The target was an ArsR family transcriptional regulator from Agreia sp. VKM Ac-1783.

Target sequence: MNDEIDRIFHALADATRRDIVRRAITDGHSVTSLAEHYDMSFAAVQKHVQVLERALLVTKERRGREQLVRGRVDTIGRAATLLQAYEQIWAQRALHIDEILAEDTPKEQS

Starting minibinder sequence: SAEAKRLGKMSDEDFASYLLDQVPEVNGDDSSDEEIADNILNAVLYAMPGSSPKVIEARLDRLEKAAKKHKAKPKIVAAFKIALELAQ

Predicted starting complex, target first:
Amino acid sequence: MNDEIDRIFHALADATRRDIVRRAITDGHSVTSLAEHYDMSFAAVQKHVQVLERALLVTKERRGREQLVRGRVDTIGRAATLLQAYEQIWAQRALHIDEILAEDTPKEQS
Amino acid sequence: SAEAKRLGKMSDEDFASYLLDQVPEVNGDDSSDEEIADNILNAVLYAMPGSSPKVIEARLDRLEKAAKKHKAKPKIVAAFKIALELAQ
């Protein structure tokens, strides 16, 4: 579980890999099609795709002989859930501060 | 692209040597046979755009033989066989 999350954030710490995920969520792309968008070698694009696959951010599907790369939205959701948990800690601190301030404020008159 | 054309003009021996050099860089030491096979097939398709299945299969068979001649590790040879199966 921790290894999976570590792989997700490591994979997303690269601008090219984030762009690959964005494109792959929209539609399936061959590695050749993906390579057309980036000024780097084919081997470098394959390395990026493999990092993403190992993080479960994309899947590879064979369509005939070509391999299509597709994004996995559920994996993004796991990373988003962790980040939301951090925001919840801060939100609970803010609510606690508001509760303290409300105790010092007269209640609404009836 | 210029890279695809360059790779596509390589002899079987030169392309096999290229693949052996690039596979460790792309996949790393802990790659599975299947991961290596995917990368081999993708590179061959990139180098040979528009080629028929039979042309791709024949190239992969010759590349496997060339890789054996270069004393490729058994894991790499297995990956070529998987790539051939995937090309069918």

All structures and binding outcomes below were predicted from models of the complex, and none was measured.

## Trial 1: Q22L, N27L

Two polar residues on binder helix 2 became leucine. Gln22 had only grazed target Ala43, and Asn27 had done the same at target Gln50 and Arg54. The result was likely a better binder than the starting design, and it became the running best.

Leu22 rested against target Ala43 and Leu27 against Gln50. Binder Glu35 gained a hydrogen bond to Gln50, while binder Asp30 lost its salt bridge to Arg54. Closer nonpolar packing along the target helix probably helped, though neither leucine was tested alone.

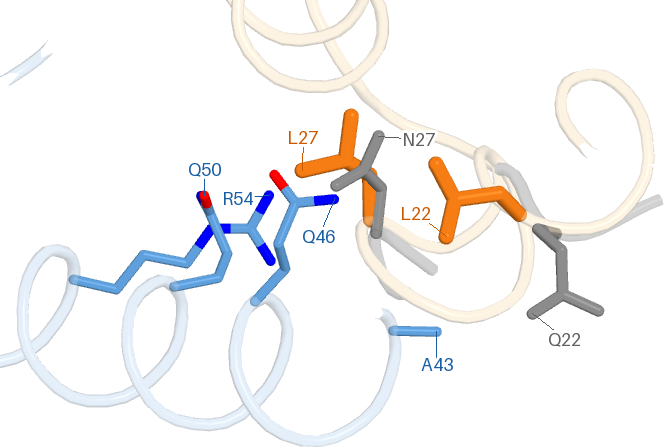
Q22L and N27L beside target Ala43, Gln46, Gln50 and Arg54, with old side chains in gray, new ones in orange and target residues in blue. Dashes in these pictures mark polar contacts in a single prediction; the discussion ignores those that don't recur across predictions.

## Trial 2: E25F, L41I, L45M

Binder Glu25 had lain at the fringe of target Ala43 and Lys47. On helix 3, Leu41 had brushed target Arg62 and Arg65, and Leu45 had leaned on Arg65 and Glu66. Modeled the variant; predicted verdict, inconsequential. The replacements were not kept.

Phe25 covered target Ala43, Ala44 and Lys47, while Ile41 stayed peripheral. Met45 kept only the Arg65 contact, and binder Asn42 lost a hydrogen bond to target Gln46. Gains and losses may have canceled.

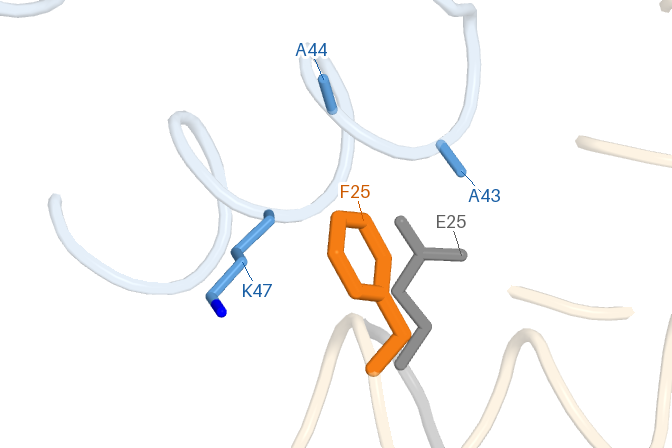
E25F beside target Ala43, Ala44 and Lys47.

## Trial 3: N42D

Asn42, on binder helix 3, had sat against target Val31 and Phe42 and hydrogen-bonded to Gln46 and Gln67. With aspartate there, predicted binding went up, and the variant became the running best.

Asp42 kept the Val31 and Gln67 contacts and formed a salt bridge with target Lys60. Nearby, binder Asp38 shifted from target Arg62 and Gln67 toward Lys60. Aspartate has nearly the shape of asparagine, so the benefit likely came from placing a negative charge beside the lysine.

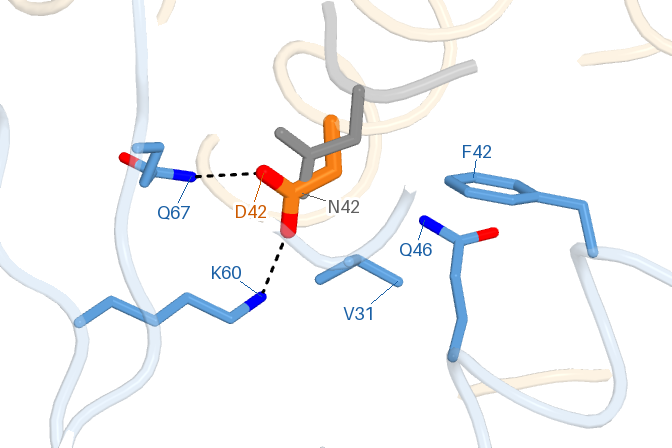
N42D among target Val31, Phe42, Gln46, Lys60 and Gln67.

## Trial 4: D29E, N39E

Binder Asp29, in a loop, had made no lasting target contact, whereas Asn39 on helix 3 had hydrogen-bonded to target Gln46 and Gln50. With both changed to glutamate, binding was likely to be poorer, so the running best stood.

Glu29 remained unengaged. Glu39 still bonded to Gln46 but not to Gln50, which also lost contacts with binder Leu27 and Glu35. The longer, charged side chain may have unsettled this patch, and new salt bridges elsewhere did not compensate.

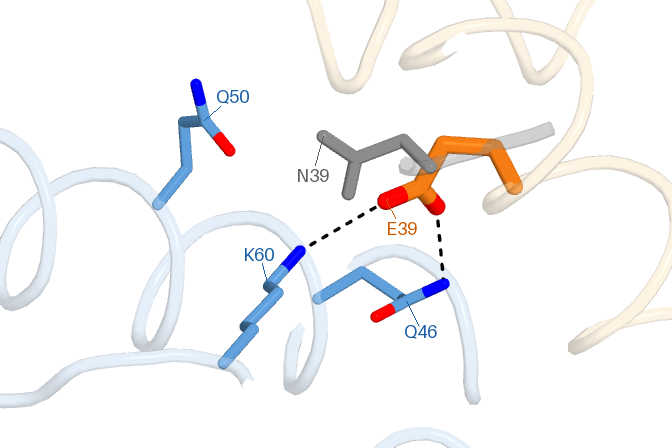
N39E near target Gln46, Gln50 and Lys60.

## Trial 5: L22N, Y46I, G50W

Binder Leu22 had rested on target Ala43, and Tyr46 of helix 3 on target Thr32 and Phe42. The backbone of loop residue Gly50 had hydrogen-bonded to target Arg65. The variant was likely a far poorer binder than the running best and was dropped.

It could not be placed reliably on the target, so there were no new contacts to read. Lost packing at either helical position, or a bulky ring replacing a flexible glycine, could have been responsible.

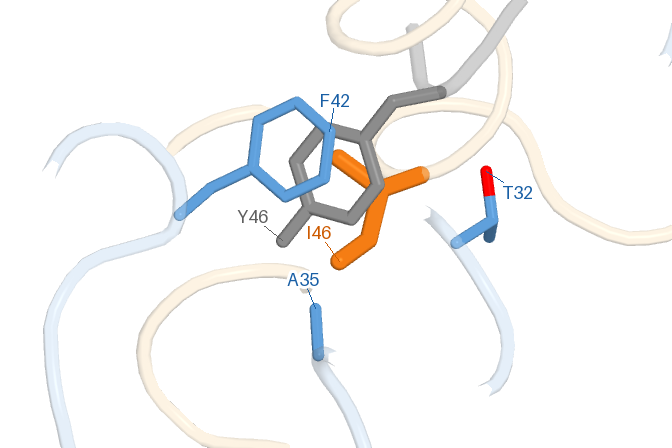
Y46I near target Thr32, Ala35 and Phe42.

## Trial 6: L22T, Y46V, S51D

These replacements again altered binder Leu22, against target Ala43, and Tyr46, against target Thr32 and Phe42, along with loop residue Ser51, which had skimmed target Arg65. Evaluated the variant; computed verdict, strongly detrimental. It was discarded.

All three new residues kept the same neighbors, so the contacts did not readily explain the drop. Threonine and valine are smaller and less suited to helices than the residues they replaced, and may have filled the interface less well.

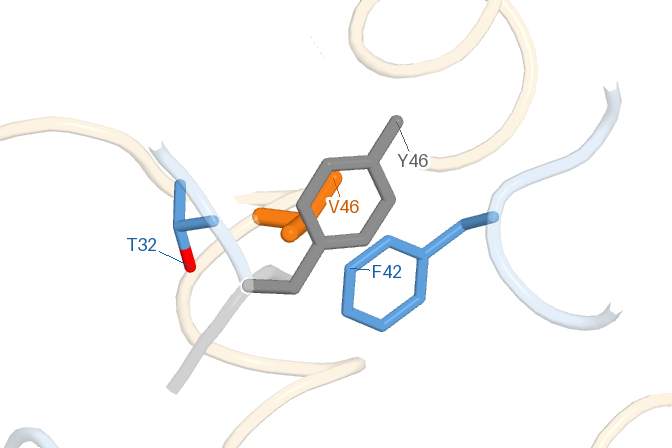
Y46V against target Thr32 and Phe42.

## Trial 7: E35A, P53D, L86Y

Glu35 on binder helix 3 had hydrogen-bonded to target Gln50 and formed a salt bridge with Arg54. Pro53 on helix 4 had lain against target Arg65, and the backbone of Leu86 on helix 5 had bonded to target Arg62. With these replacements, modeled binding rose, and all three entered the running best.

Ala35 made no steady contact, but Asp53 formed a salt bridge with Arg65 and Tyr86 settled against Arg62. Binder Asp38 regained its bridge to Arg62, and binder Glu25 gained one to target Lys47. Acids and aromatic rings both suit arginine, which plausibly explained the gain, though no single replacement could be credited.

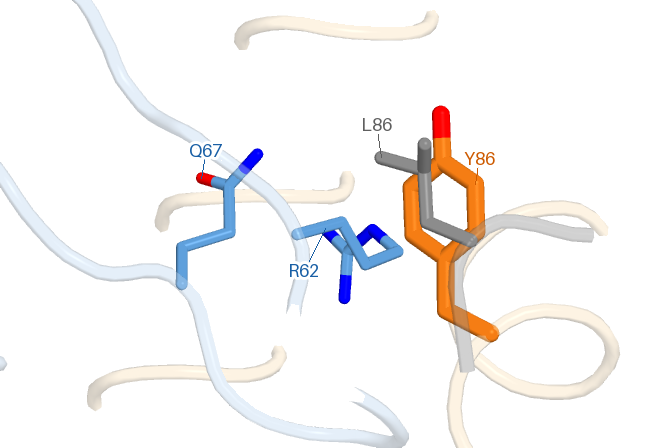
L86Y beside target Arg62 and Gln67.

## Trial 8: V26Q

Val26, on binder helix 2, had nestled against target Ala43 and Gln46. With glutamine in its place, binding was likely to be much poorer, and valine was retained.

Gln26 still met Gln46 and added a hydrogen bond to the Ala43 backbone. However, binder Asn39 lost a bond to Gln46, and binder Ser31 lost one to target Arg54. The new bond probably did not repay the cost of fitting a longer, polar group into a snug site.

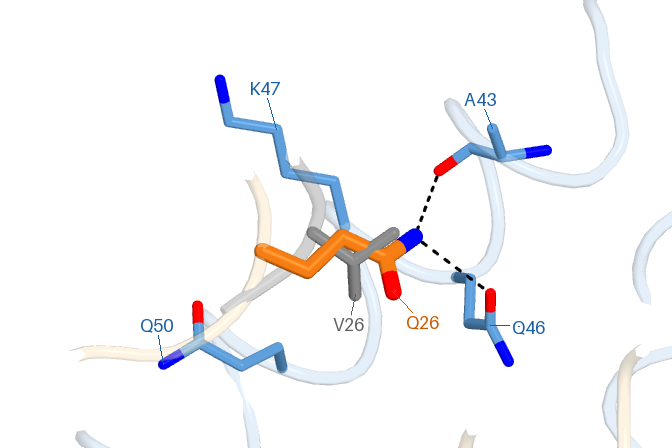
V26Q among target Ala43, Gln46, Lys47 and Gln50.

## Trial 9: L45V

Binder Leu45 had leaned on target Arg65 and Glu66. Shortening it to valine gave a binder likely on par with the running best, which stayed unchanged.

Val45 reached only Arg65, and the salt bridge from binder Glu25 to target Lys47 disappeared. Neither that bridge nor the Glu66 contact seemed to contribute much.

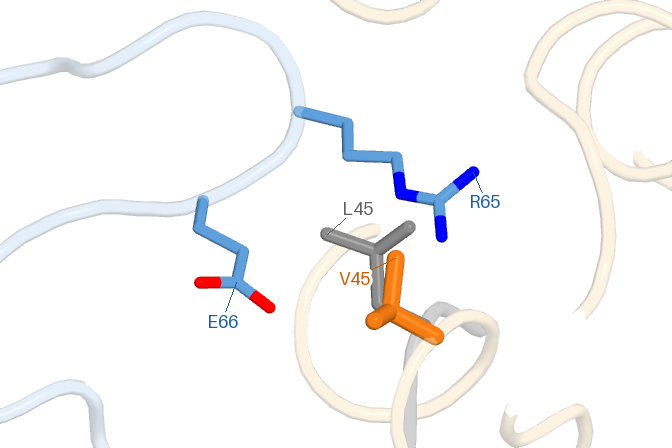
L45V beside target Arg65 and Glu66.

## Trial 10: V26W

Binder Val26, seated against target Ala43 and Gln46, became tryptophan. Modeled the variant; predicted verdict, detrimental. It was not carried forward.

Trp26 lay against Gln46 and hydrogen-bonded to it, but the Ala43 contact was gone, and binder Asn39 again lost a bond to Gln46. Together with the glutamine result, this suggested that larger side chains interfered with the arrangement around Gln46.

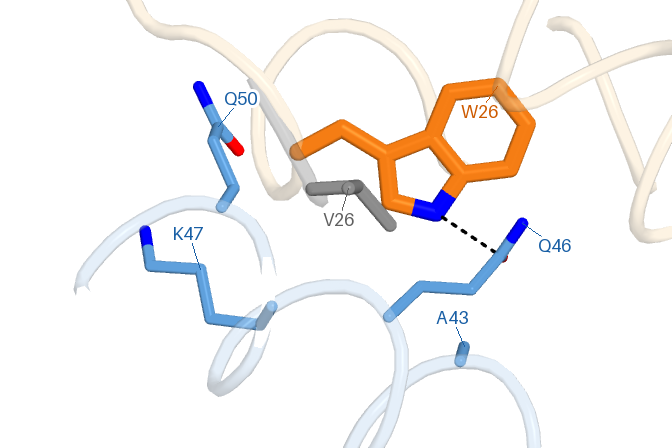
V26W among target Ala43, Gln46, Lys47 and Gln50.

## Trial 11: E3D, S52A, D53M

Glu3 on binder helix 1 had lain along target Ser41 and Phe42, hydrogen-bonding to the Phe42 backbone. Binder Ser52, in a loop, had grazed target Arg65, the salt bridge partner of binder Asp53. With all three replaced, predicted binding fell sharply, and the running best stood.

Asp3 kept the hydrogen bond but lost the packing, while Ala52 and Met53 hardly reached Arg65. The shorter acid and the missing salt bridge were both plausible causes.

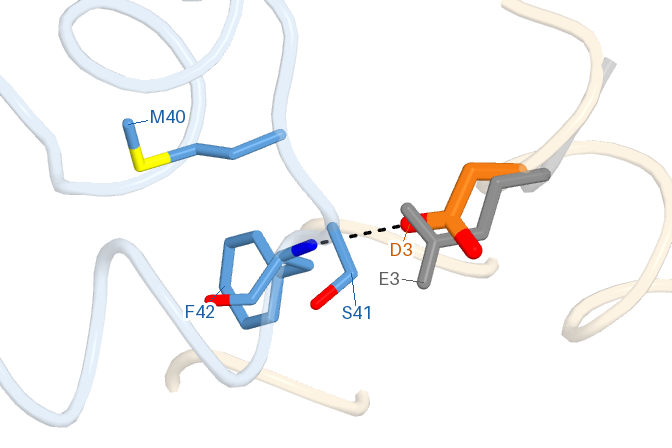
E3D near target Met40, Ser41 and Phe42.

## Trial 12: D42R, Y46Q, I56L

Binder Asp42 had paired with target Lys60 and touched Phe42. Binder Tyr46 had covered target Thr32 and Phe42, and Ile56 on helix 4 had just reached target Arg65. With these replacements, binding was likely to be far poorer, and none was kept.

No dependable bound arrangement emerged. Arginine would have put a positive charge beside Lys60, and glutamine would have removed the ring next to Phe42. Either might have disrupted the interface.

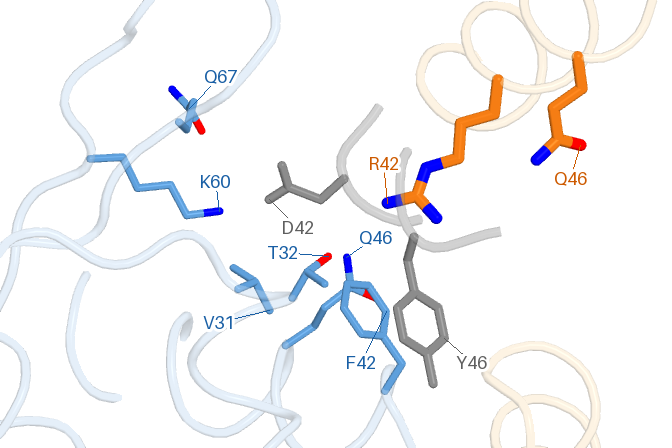
D42R and Y46Q laid onto the earlier design's pose, near target Val31, Thr32, Phe42 and Lys60.

## Trial 13: E3R, Y46P

Binder Glu3 and Tyr46 had both contacted target Phe42, with Glu3 also meeting Ser41 and Tyr46 meeting Thr32. The variant was likely a much weaker binder than the running best and was set aside.

Its position on the target was too uncertain to interpret. Proline tends to disrupt helices, and an arginine side chain cannot accept hydrogen bonds as glutamate does, so both holds on Phe42 may have failed.

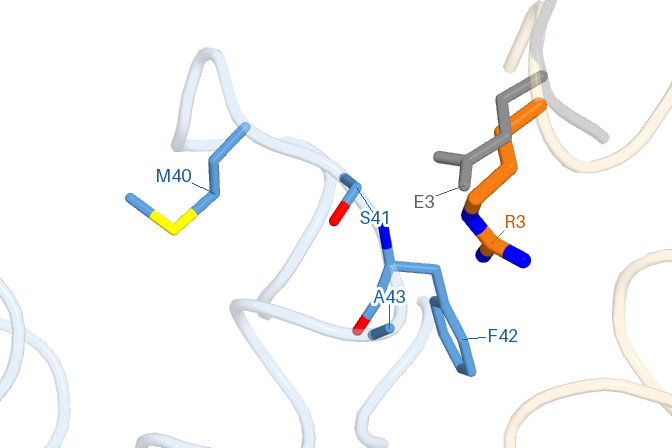
E3R laid onto the earlier design's pose, near target Met40, Ser41, Phe42 and Ala43.

## Trial 14: D29E, L45N, Y46F

Binder Asp29 had no regular partner, Leu45 had rested on target Arg65 and Glu66, and Tyr46 on target Thr32 and Phe42. Evaluated the variant; computed verdict, inconsequential. The running best remained.

Glu29 stayed free, Asn45 hydrogen-bonded to Arg65, and Phe46 preserved the tyrosine's packing. The ring at position 46 therefore seemed to matter more than the hydroxyl. The apparent tolerance of D29E also pointed toward N39E as the liability in trial 4.

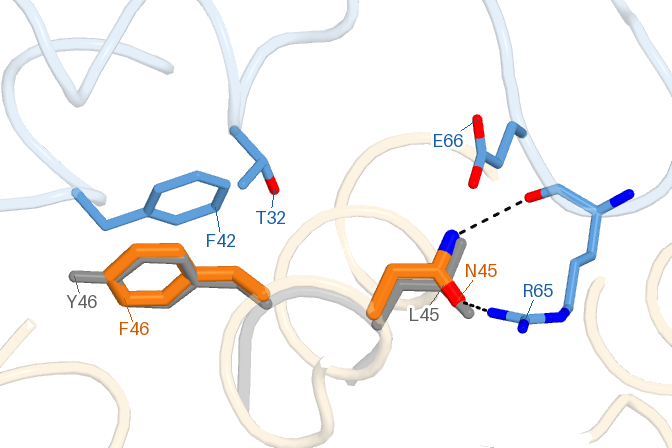
L45N and Y46F beside target Thr32, Phe42, Arg65 and Glu66.

## Trial 15: E3L

Binder Glu3, which had lain along target Ser41 and Phe42 and bonded to the Phe42 backbone, was replaced alone. With leucine there, predicted binding dropped steeply, and glutamate stayed.

Leu3 touched only Ser41, and added packing elsewhere did not make up the difference. A nonpolar side chain cannot form the backbone hydrogen bond, which suggested that this bond was an important anchor.

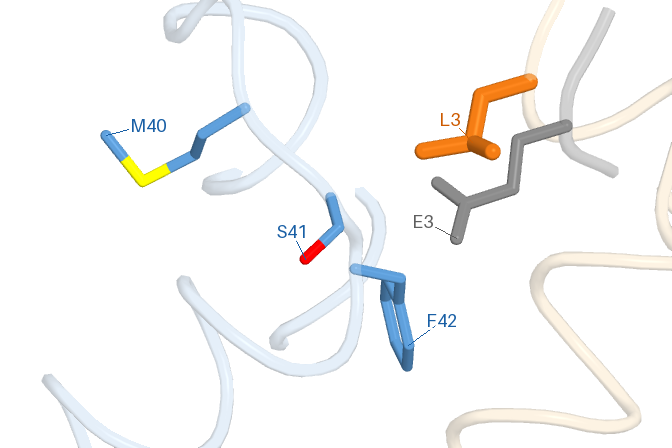
E3L near target Met40, Ser41 and Phe42.

## Trial 16: N39T

Binder Asn39 had engaged target Gln46 through both its backbone and its side chain. With threonine there, binding was likely to be comparable, and the replacement was not adopted.

Thr39 kept only the backbone hydrogen bond, so the side-chain contacts appeared dispensable. Their disturbance was thus probably not the whole reason the Val26 variants had suffered.

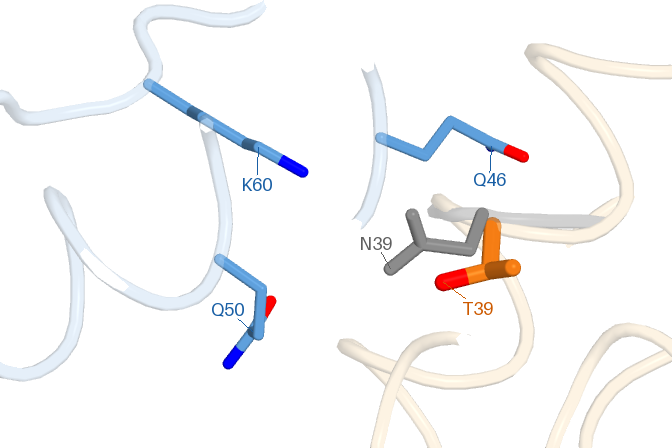
N39T near target Gln46, Gln50 and Lys60.

## Trial 17: V26F, L27A, Y86A

Binder Val26 had sat against target Ala43 and Gln46, and Tyr86 against target Arg62. Binder Leu27 had covered target Gln50, its backbone bonding to Arg54. The variant was likely a poorer binder than the running best and was dropped.

Phe26 met Gln46 but not Ala43, as tryptophan had, and both alanines fell almost out of contact. Excess bulk at one position and lost packing at the others could each have contributed.

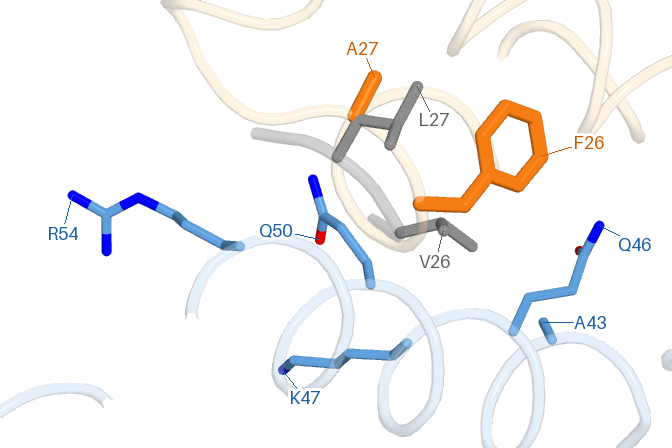
V26F and L27A beside target Ala43, Gln46, Lys47, Gln50 and Arg54.

## Trial 18: S51D

Binder loop residue Ser51 had hydrogen-bonded to target Arg65 through its backbone. Modeled the aspartate variant; predicted verdict, inconsequential. Serine was retained.

Asp51 made the same backbone bond and no salt bridge, which probably explained the lack of effect. Although the surrounding design had changed since trial 6, this suggested that L22T, Y46V or both had caused that drop.

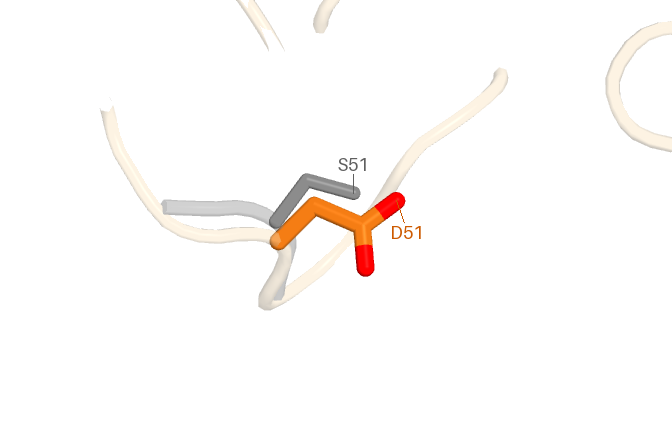
S51D, with no target residue close enough to be drawn.

## The resulting design

The overall best was the trial 7 design, carrying Q22L, N27L, E35A, N42D, P53D and L86Y. It was predicted to bind far better than the starting design, with a confidently modeled interface.

Final sequence: SAEAKRLGKMSDEDFASYLLDLVPEVLGDDSSDEAIADNILDAVLYAMPGSSDKVIEARLDRLEKAAKKHKAKPKIVAAFKIALEYAQ

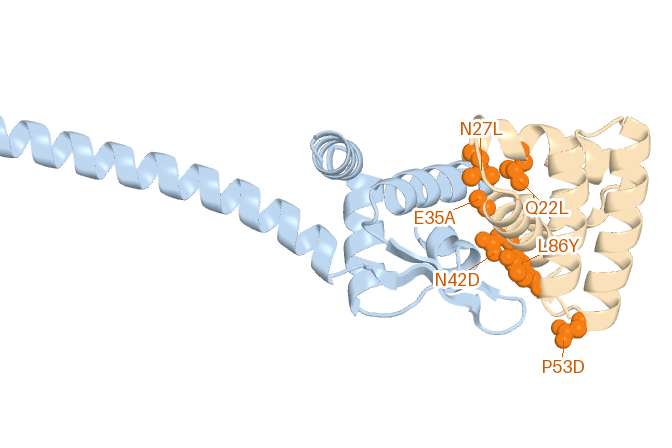
The whole final complex, with the target in pale blue, the binder in pale orange and side chains that differ from the start as orange spheres.

## What the predictions favored

Around target Phe42, the predictions favored glutamate at binder position 3, reaching the target backbone, and an aromatic ring at position 46, either tyrosine or phenylalanine. Along the target helix from Ala43 to Gln50, they favored a compact valine at 26 flanked by leucines at 22 and 27. The target's basic patch was best met by aspartate at 42 for Lys60, aspartate at 53 for Arg65 and tyrosine at 86 for Arg62. Single replacements supported the choices at 3, 26 and 42, while the others rested on combined changes.

Binder positions 45 and 51 tolerated substitution, and 39 accepted threonine. Extra contacts alone did not guarantee better predicted binding. The clearest things to avoid were a nonpolar residue in place of Glu3 and a longer or bulkier one in place of Val26. With less certainty, the predictions also disfavored losing the ring at 46, placing glutamate at 39, and removing or reversing the negative charges that faced target Lys60 and Arg65.